The binding site on this DUF4878 domain-containing protein, from unclassified Planctomycetaceae, posed a problem of mixed chemistry. Leucine, methionine and aromatic side chains lay among arginines, lysines and polar loops, so a binder had to cover nonpolar surface without leaving charges or backbone groups short of partners.

Target sequence: MRNRKIVFQNNRSLPAAHRWCLWVAILCLLLTGRVGSADEAQSLQATITEGISLLEEKKYEAFLSRLPLPAELDRMRKNRSMEELARTFAKQHADRLLGMLQQIKEQKPQLSDEGRRAEYAVEWRNFSKSKLVFLKIEDRWHLHN

Starting minibinder, 84 residues: SANLSEEEFEYYKDILRALFEARGIPVSDEELDEIVASMSDEDVAGLEELGDMFDEIEAQGGPDDPDYYLFLWFANIMLNPFIP

Structure prediction before any mutation:
């Protein structure tokens, strides 16, 4: 039997269910609009291509400074330099993420939120239901976690 | 779907429950039943690996580890397939 304790800083005191319901309702209303703009798809494709290129060229600092959501990057940098983060990322995570990005580079995403959210189905050897999610914030696409 | 014993089925439900609770996502027992019942052998292996990642994060000191938020960022990407 595995003893598992997951230590996340989640705000359990918030009425998360109400916020979740509100976001679901907003998403449903937005889904009545047609998305599929060629400009959004081309911008997203360029971001994926850039991410792949950065990882293949082992430019991990550039990758980590560009792809994560800005708030997530700020959390990563709290106690680490970009050079230190890049070293750990290269050792432990980069190859898996590169493989996922390479798999989706010629796929069409499922777009939502007026073209600001994109989902790609991805097959990961350990996760048959895997997907990658991208979120567009201020004209830049980010890998959403 | 994977061929799980009753003990294995409950074990994977417990892992998922802990992961959802850590993210503040409410989940019912019935929802967990549906998720686990739909898991392939590959899904089971992936959930085990995700669990091992979180065990390693905890063994390294959790939030006290300076690489904690990098690990968490990557682990949450892997969790997305299990989020409804």
């Amino acid at each position: 039997m595995r003893n598992r304790k997951i230590v996340f800083q989640n705000n359990r005191s918030l009425p998360a269910a109400h916020r979740w319901c509100l976001w679901v309702a907003i998403l449903c209303l937005l889904l009545t609009g047609r998305v599929g703009s060629a400009d959004e798809a081309q911008s997203l494709q360029a971001t994926i291509t850039e991410g792949i290129s950065l990882l293949e060229e082992k430019k991990y600092e550039a990758f980590l400074s560009r792809l994560p959501l800005p708030a997530e990057l700020d959390r990563m940098r709290k106690n680490r330099s970009m050079e230190e983060l890049a070293r750990t990322f290269a050792k432990q995570h980069a190859d898996r993420l590169l493989g996922m990005l390479q798999q989706i580079k010629e796929q069409k995403p499922q777009l939502s939120d007026e073209g600001r959210r994109a989902e790609y189905a991805v097959e990961w050897r350990n996760f048959s239901k895997s997907k990658l999610v991208f979120l567009k914030i201020e004209d830049r696409w980010h890998l959403h976690n | 779907s994977a061929n799980l014993s009753e003990e294995e089925f409950e074990y994977y439900k417990d892992i998922l429950r802990a992961l959802f609770e850590a993210r503040g996502i409410p989940v019912s027992d019935e929802e967990l039943d549906e998720i686990v019942a739909s898991m392939s052998d590959e899904d089971v292996a992936g959930l085990e690996e995700l669990g091992d990642m979180f065990d390693e994060i905890e063994a390294q000191g959790g939030p006290d580890d300076p690489d904690y938020y990098l690990f968490l960022w990557f682990a949450n990407i892997m969790l997305n397939p299990f989020i409804p």

The starting binder made most of its contacts through helix 4, with polar support chiefly from helix 3. Each step applied mutations to the current lead, initially this design. All structures and binding effects were computed, and none of the binders was made or assayed.

## Step 1: positions 43 and 51

Helix 3 received D to S at position 43 and G to A at position 51. D43 had hydrogen-bonded to target S128, while G51 had no consistent partner. Predicted stability was essentially unchanged, and the starting design stayed. S43 only grazed target F127, suggesting that the aspartate's bond was dispensable.

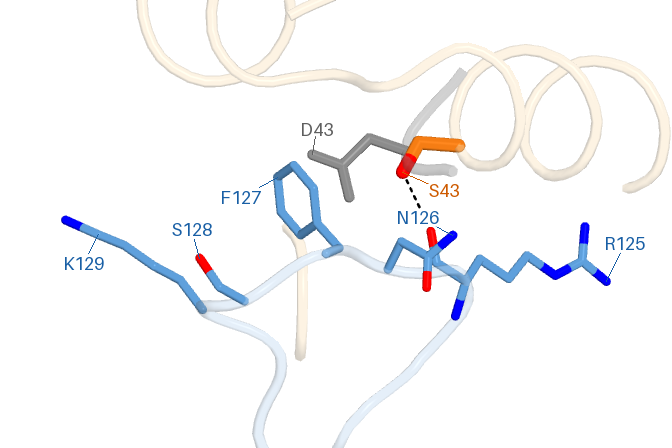
D to S at binder position 43, with the old side chain gray, the new one orange and target R125 through K129 blue. Throughout, dashed lines are the polar contacts of just the one model drawn; the discussion ignores those that don't recur across predictions.

## Step 2: positions 54 and 82

The mutations were F to Y at position 54, in helix 3, and F to Y at position 82, in helix 4. Only F82 had a persistent contact, with target F127. The pair was predicted to stabilize the complex and became the current lead. Y82 kept that contact, and Y54 made none. The binder shifted, bringing its L47 against target F127, M53 against target H93, and W73 into a hydrogen bond with target E72. The benefit may have come from this repositioning, though neither mutation could be singled out.

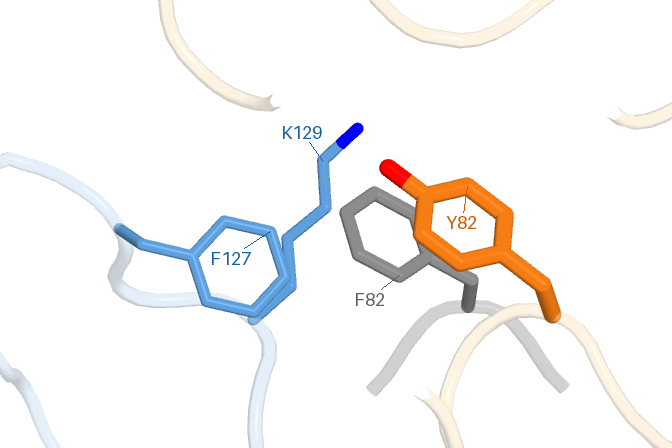
F to Y at binder position 82, beside target F127 and K129.

## Step 3: positions 46 and 70

G to E at position 46 accompanied L to I at position 70. G46, in helix 3, had skimmed target R125 and F127, while L70, in helix 4, nestled among target M76, L85, T88, F89 and H93. These changes were predicted to destabilize the complex and were dropped. E46 formed a salt bridge with target R125, but I70, though reaching target L64, lost L85, T88 and H93. Branching nearer the backbone may have fitted this pocket poorly.

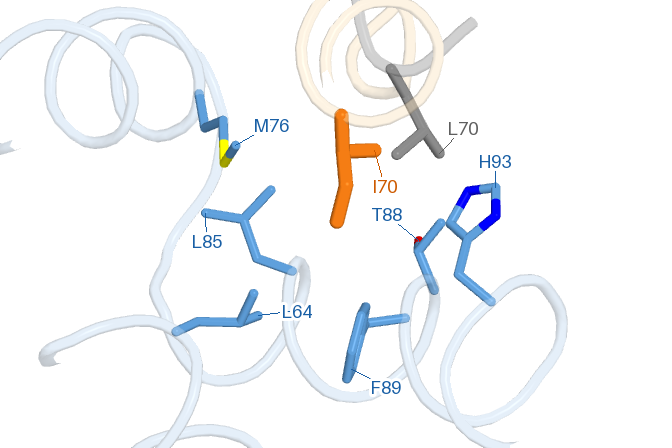
L to I at binder position 70 among target L64, M76, L85, T88, F89 and H93, with the old binder overlaid on the new pose.

## Step 4: positions 43 and 47

Helix 3 took D to L at position 43 and L to Y at position 47. Both old residues had touched target F127, and D43 now had a salt bridge with target K129. Destabilization was predicted, so the current lead stood. L43 retained only F127, and Y47 found no steady partner. Loosening the hold on this target loop was a plausible cause.

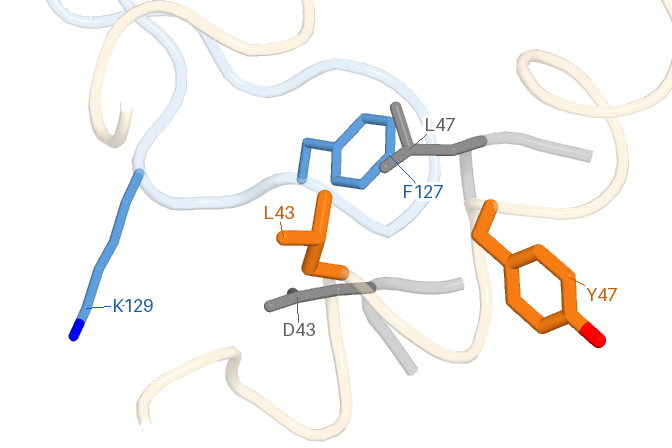
D to L at binder position 43 and L to Y at position 47, near target F127 and K129.

## Step 5: positions 43 and 81

D to S at position 43 was paired with P to G at position 81, in helix 4. D43 had engaged target F127 and K129, and P81 had rested on target K129 and S130. The complex was predicted to be about as stable as before, and neither mutation was kept. S43 hydrogen-bonded to target N126 and S128, while G81 made only glancing contact. The new bonds may have offset the lost salt bridge and packing.

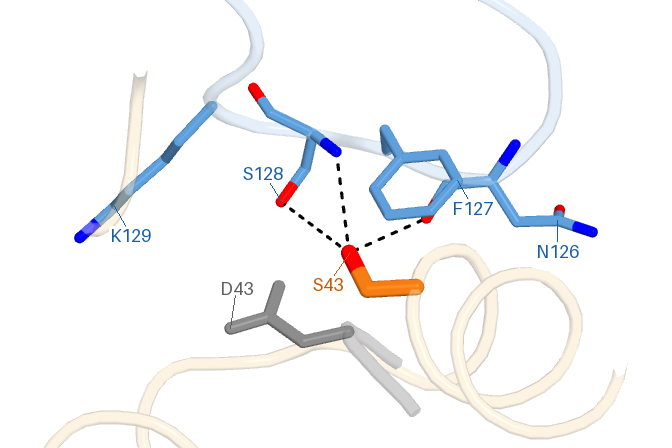
D to S at binder position 43, with target N126, F127, S128 and K129.

## Step 6: positions 70 and 74

Helix 4 carried L to M at position 70 and F to L at position 74. L70 had filled its pocket, and F74 had lain against target H93 and R96. The variant was set aside, as it was predicted to destabilize the complex. M70 lost target M76 and T88, and both L74 and binder E49 parted from target R96. Thinner coverage of the target helices probably contributed.

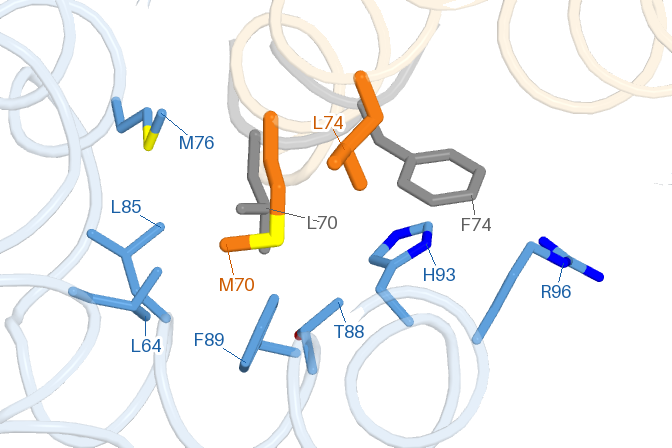
L to M at binder position 70 and F to L at position 74, with target M76, L85, T88, F89, H93 and R96.

## Step 7: positions 23 and 47

R to E at position 23, in helix 1, came with L to M at position 47. R23 had brushed target N145, and L47 had leaned on target F127. A less stable complex was predicted, leaving the current lead in place. E23 scarcely reached target R75, and M47 only grazed F127. Binder I77 also left target N145 for L143, so the cost may have been partly indirect.

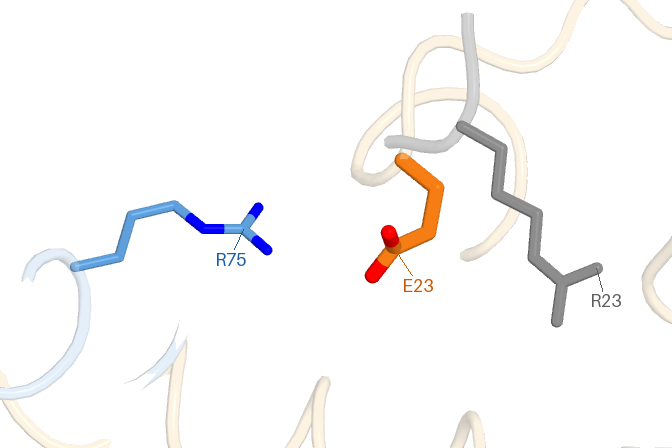
R to E at binder position 23 near target R75, with the old binder overlaid on the new pose.

## Step 8: positions 69 and 74

The helix 4 mutations were Y to F at position 69 and F to V at position 74. Y69 had covered target R75 and M76, and F74 target H93 and R96. Together they were predicted to destabilize the complex and were discarded. F69 preserved its contacts, whereas V74 reached only H93, suggesting that valine was too short to span this surface.

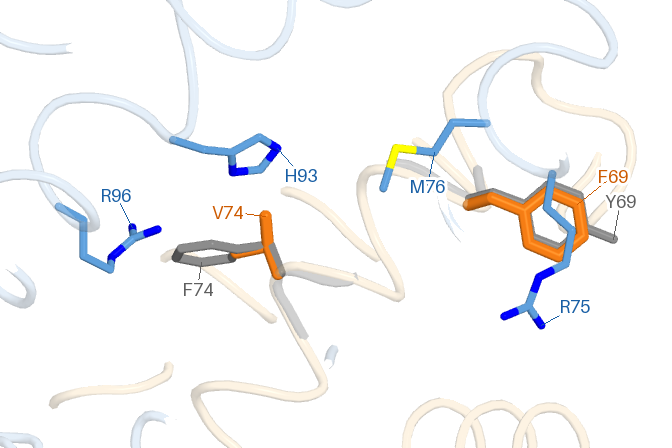
Y to F at binder position 69 and F to V at position 74, with target R75, M76, H93 and R96.

## Step 9: positions 22, 23 and 81

This step combined A to G at position 22, R to K at position 23 and P to G at position 81. A22 had no regular partner, R23 had brushed target N145, and P81 had touched target K129 and S130. The combination was predicted to stabilize the complex and became the current lead. The G22 backbone hydrogen-bonded to target R75, and K23 to the N145 backbone. G81 made little contact, while binder D43 exchanged target K129 for S128. Better anchoring of helix 1 seemed a likely reason, since G81 had also appeared in the neutral step 5.

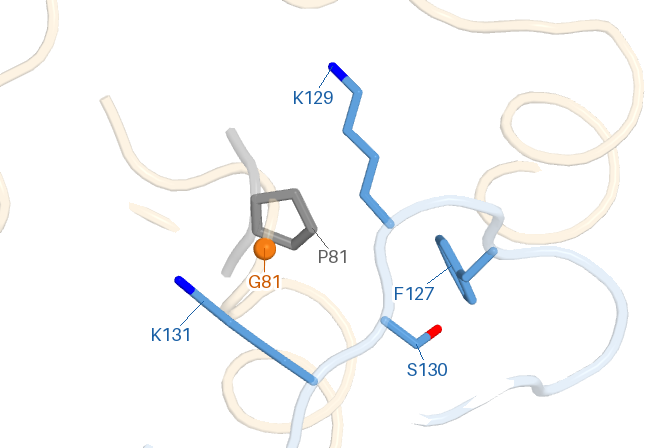
P to G at binder position 81, beside target F127, K129, S130 and K131.

## Step 10: positions 66 and 72

P to A at position 66 was joined by L to N at position 72. P66, in the loop before helix 4, had rested on target N79 and R80, while L72 had skimmed target R75. They were predicted to destabilize the complex severely and were rejected. No reliable binding pose emerged, so contacts could not explain the result. Losing proline's rigidity or leucine's helical preference might have unsettled helix 4.

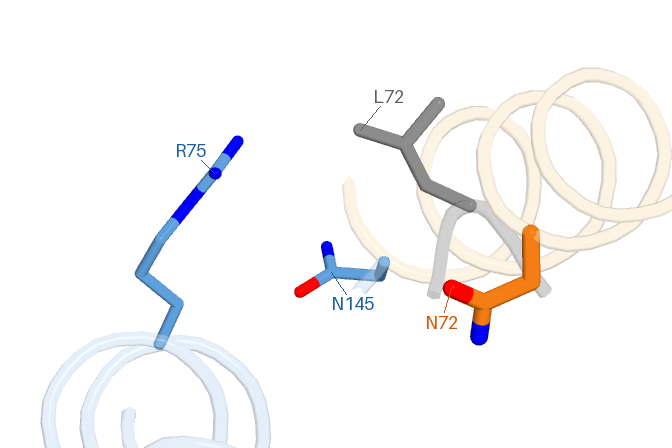
L to N at binder position 72 near target R75 and N145, with the variant overlaid on the earlier design's pose.

## Step 11: positions 69, 81 and 82

Helix 4 received Y to F at position 69, G to V at position 81 and Y to N at position 82. Y69 had covered target R75 and M76, and G81 had touched little. Y82 had lain against target F127 and K129, hydrogen-bonding to that loop's backbone. Predicted stability fell, and the current lead remained. In a shifted pose, F69 kept its partners, V81 met F127, and N82 bonded to target K129 and K131. These contacts apparently could not replace tyrosine's combined packing and bonding.

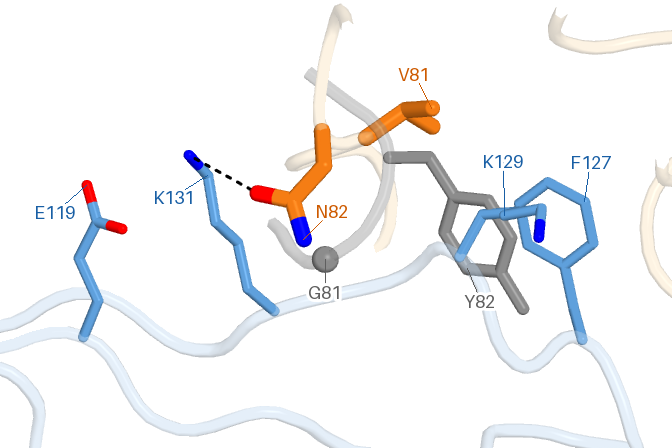
Y to N at binder position 82 and G to V at position 81, with target E119, F127, K129 and K131 and the old binder overlaid on the new pose.

## Step 12: positions 69 and 80

Y to D at position 69 accompanied N to S at position 80, also in helix 4. Y69 had covered target R75 and M76, while N80 had touched target V133 and bonded to the H144 backbone. The pair was predicted to destabilize the complex and was not retained. D69 kept the same partners, and S80 switched to target K131. A carboxylate beside methionine, or the loss of asparagine's reach, may have been costly.

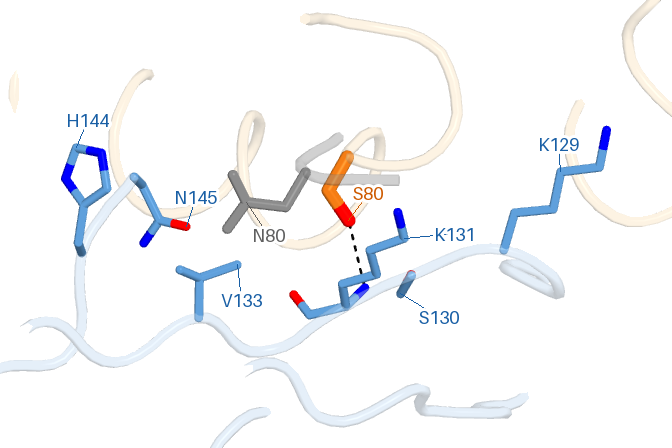
N to S at binder position 80, with target K131, V133, H144 and N145.

## Step 13: positions 47, 49 and 77

The mutations were L to Y at position 47, E to N at position 49 and I to K at position 77. L47 had grazed target F127, E49 had a salt bridge with target R96, and I77, in helix 4, had pressed against target L143 and N145. Predicted destabilization left the current lead unchanged. Y47 stayed marginal, N49 moved to target R125, and K77 lay among target L97, L132 and L143. Its bond to the target H144 backbone probably could not repay placing a charge among leucines and losing the salt bridge.

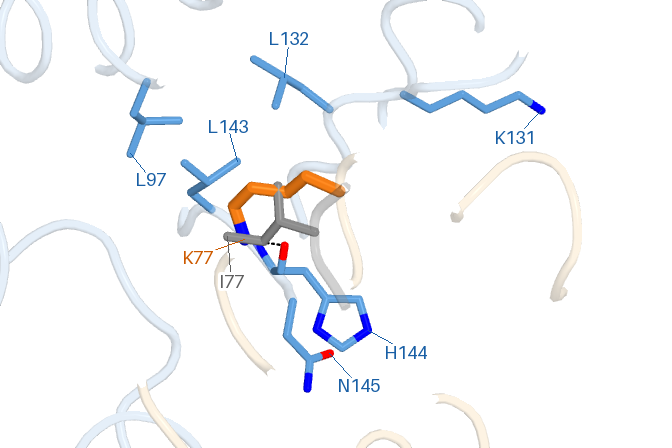
I to K at binder position 77, among target L97, K131, L132, L143, H144 and N145.

## Step 14: positions 67 and 77

Helix 4 took D to Y at position 67 and I to Q at position 77. D67 had formed a salt bridge with target R80 and a hydrogen bond with T88, while I77 had contacted target L143 and N145. The variant was predicted to destabilize the complex strongly and was dropped. Y67 lay against target R80, L85 and T88 without either polar interaction. Q77 bonded to the target H144 backbone but sat beside L132 and L143. Both positions plausibly had mismatched chemistry.

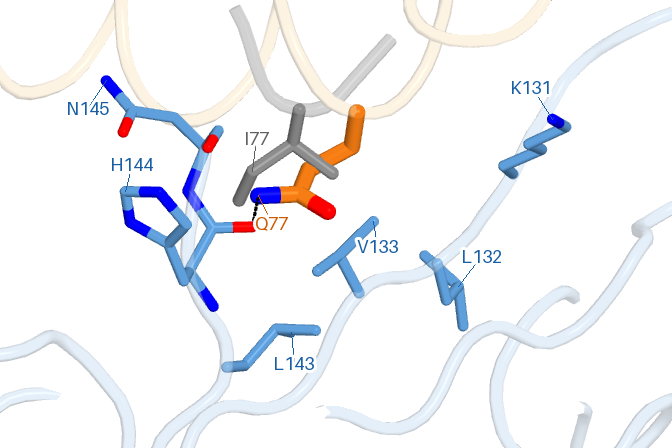
I to Q at binder position 77, with target L132, L143, H144 and N145.

## Step 15: positions 66 and 70

P to D at position 66 came with L to F at position 70. P66 had touched target N79 and R80, and L70 the pocket around target F89. The prediction was a destabilized complex, so neither was kept. D66 bonded through its backbone to R80, and F70 retained leucine's partners, but binder D67 lost target T88. The larger ring or altered loop may have displaced that neighbor.

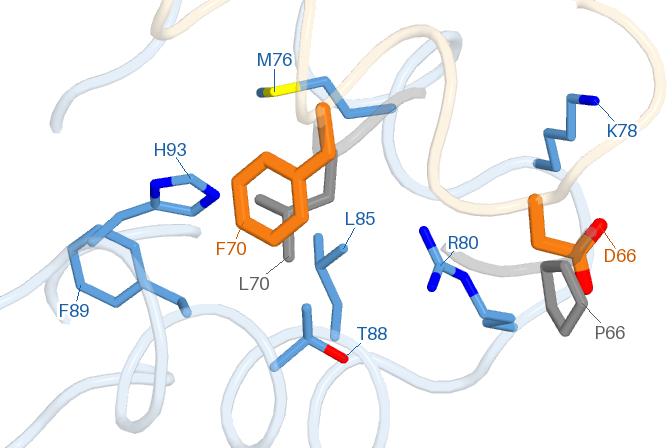
L to F at binder position 70 and P to D at position 66, with target M76, K78, R80, L85, T88, F89 and H93.

## Step 16: positions 25 and 51

I to E at position 25, in a loop, was combined with G to A at position 51. Neither old residue had consistently touched the target. The pair was predicted to stabilize the complex and became the current lead. Neither new residue made steady contact, although binder S38 gained a hydrogen bond to target K129. Contacts therefore explained little. Alanine may have firmed helix 3, though step 1 showed no net gain with it, or glutamate may have complemented the site's positive charge from a distance.

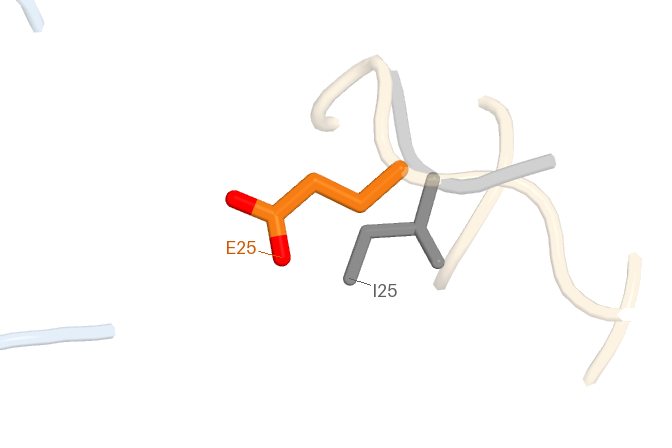
I to E at binder position 25, with no target residue near enough to be drawn.

## Step 17: positions 70, 74 and 78

Helix 4 carried L to M at position 70, F to T at position 74 and M to L at position 78. L70 had occupied its pocket, F74 had spanned target H93 and R96, and M78 had met target M100, W124 and F127. Predicted to destabilize the complex, the set was discarded. M70 added target L64 and T74 hydrogen-bonded to H93, but T74 lost R96 and L78 lost W124. The shorter side chains probably left surface uncovered.

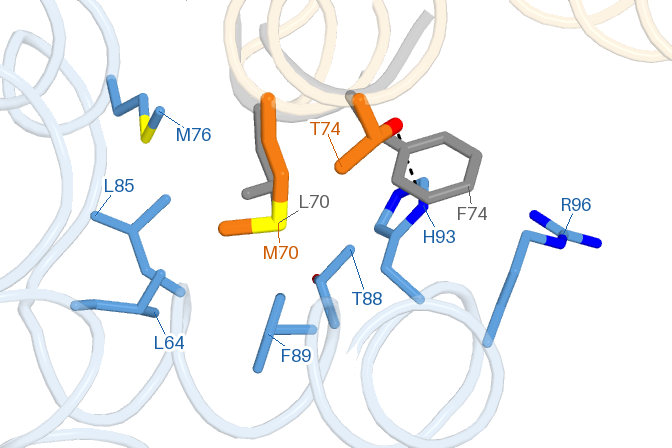
L to M at binder position 70 and F to T at position 74, with target L64, M76, F89, H93 and R96.

## Step 18: positions 43 and 74

D to S at position 43 was paired with F to M at position 74. D43 had hydrogen-bonded to target S128, and F74 had spanned target H93 and R96. Predicted stability hardly moved, and the current lead stayed. S43 had no lasting contact, while M74 kept both partners and added target L97. Reach thus seemed more important than aromaticity at position 74.

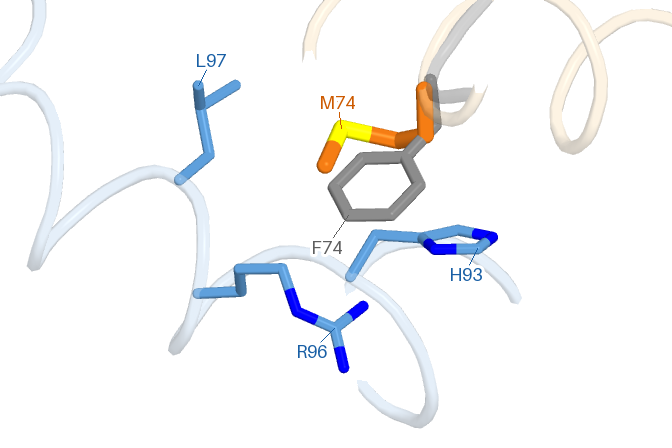
F to M at binder position 74, beside target H93, R96 and L97.

## Step 19: positions 23, 43 and 78

This step combined K to L at position 23, D to I at position 43 and M to W at position 78. K23 had only brushed target R75 and N145, D43 had bonded to target S128, and M78 had met target M100, W124 and F127. A large destabilization was predicted, and the variant was rejected. L23 had no steady partner, I43 touched only F127, and W78 lost M100. Binder Y82 also lost its bond to S128. Tryptophan may have been too bulky, although the lost hydrogen bonds could also account for the result.

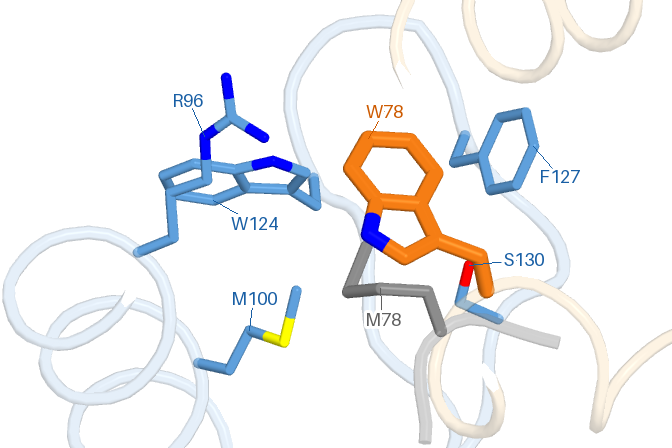
M to W at binder position 78, with target R96, M100, W124, F127 and S130.

## The resulting design and the site's preferences

The best design came from step 16 and was predicted to form a far more stable complex than the start. It carried Y54 and Y82 from step 2, G22, K23 and G81 from step 9, and E25 and A51 from step 16.

Final sequence: SANLSEEEFEYYKDILRALFEGKGEPVSDEELDEIVASMSDEDVAGLEELADMYDEIEAQGGPDDPDYYLFLWFANIMLNGYIP

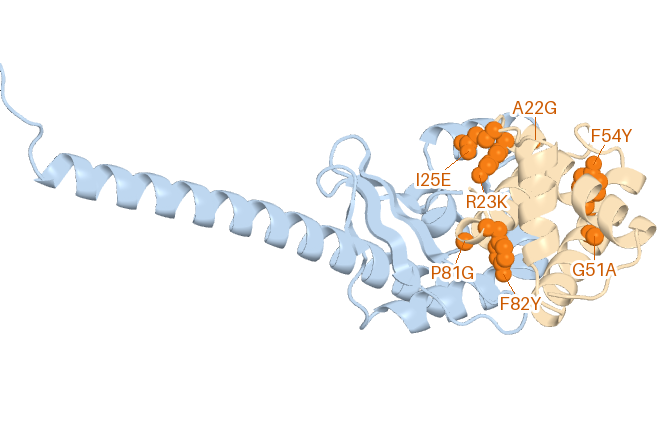
The final complex, with the target pale blue, the binder pale orange and side chains that differ from the start as orange spheres.

The predictions favored preserving the nonpolar face of binder helix 4, although mutations always came in groups and individual preferences remained inferences. Leucine suited position 70, in the pocket around target F89. Position 74 favored phenylalanine or methionine, which reached target R96. Isoleucine suited position 77 beside target L143, and flexible methionine at 78 spanned target M100, W124 and F127. Binder Y69 covered target R75 and M76, while binder W73 made broad contacts but was never varied.

Around this core, the predictions favored binder D67 and E49 opposite target R80 and R96, proline at 66, asparagine at 80, and a tyrosine at 82 that both packed and hydrogen-bonded. Position 43 tolerated aspartate or serine. Variants fared worse with larger nonpolar residues at 43, shorter ones at 74, polar or charged ones at 77, or reshaped side chains at 47, 70 and 78. The predicted gains came from mutations at the rim of the interface and beyond it, with the core residues left intact.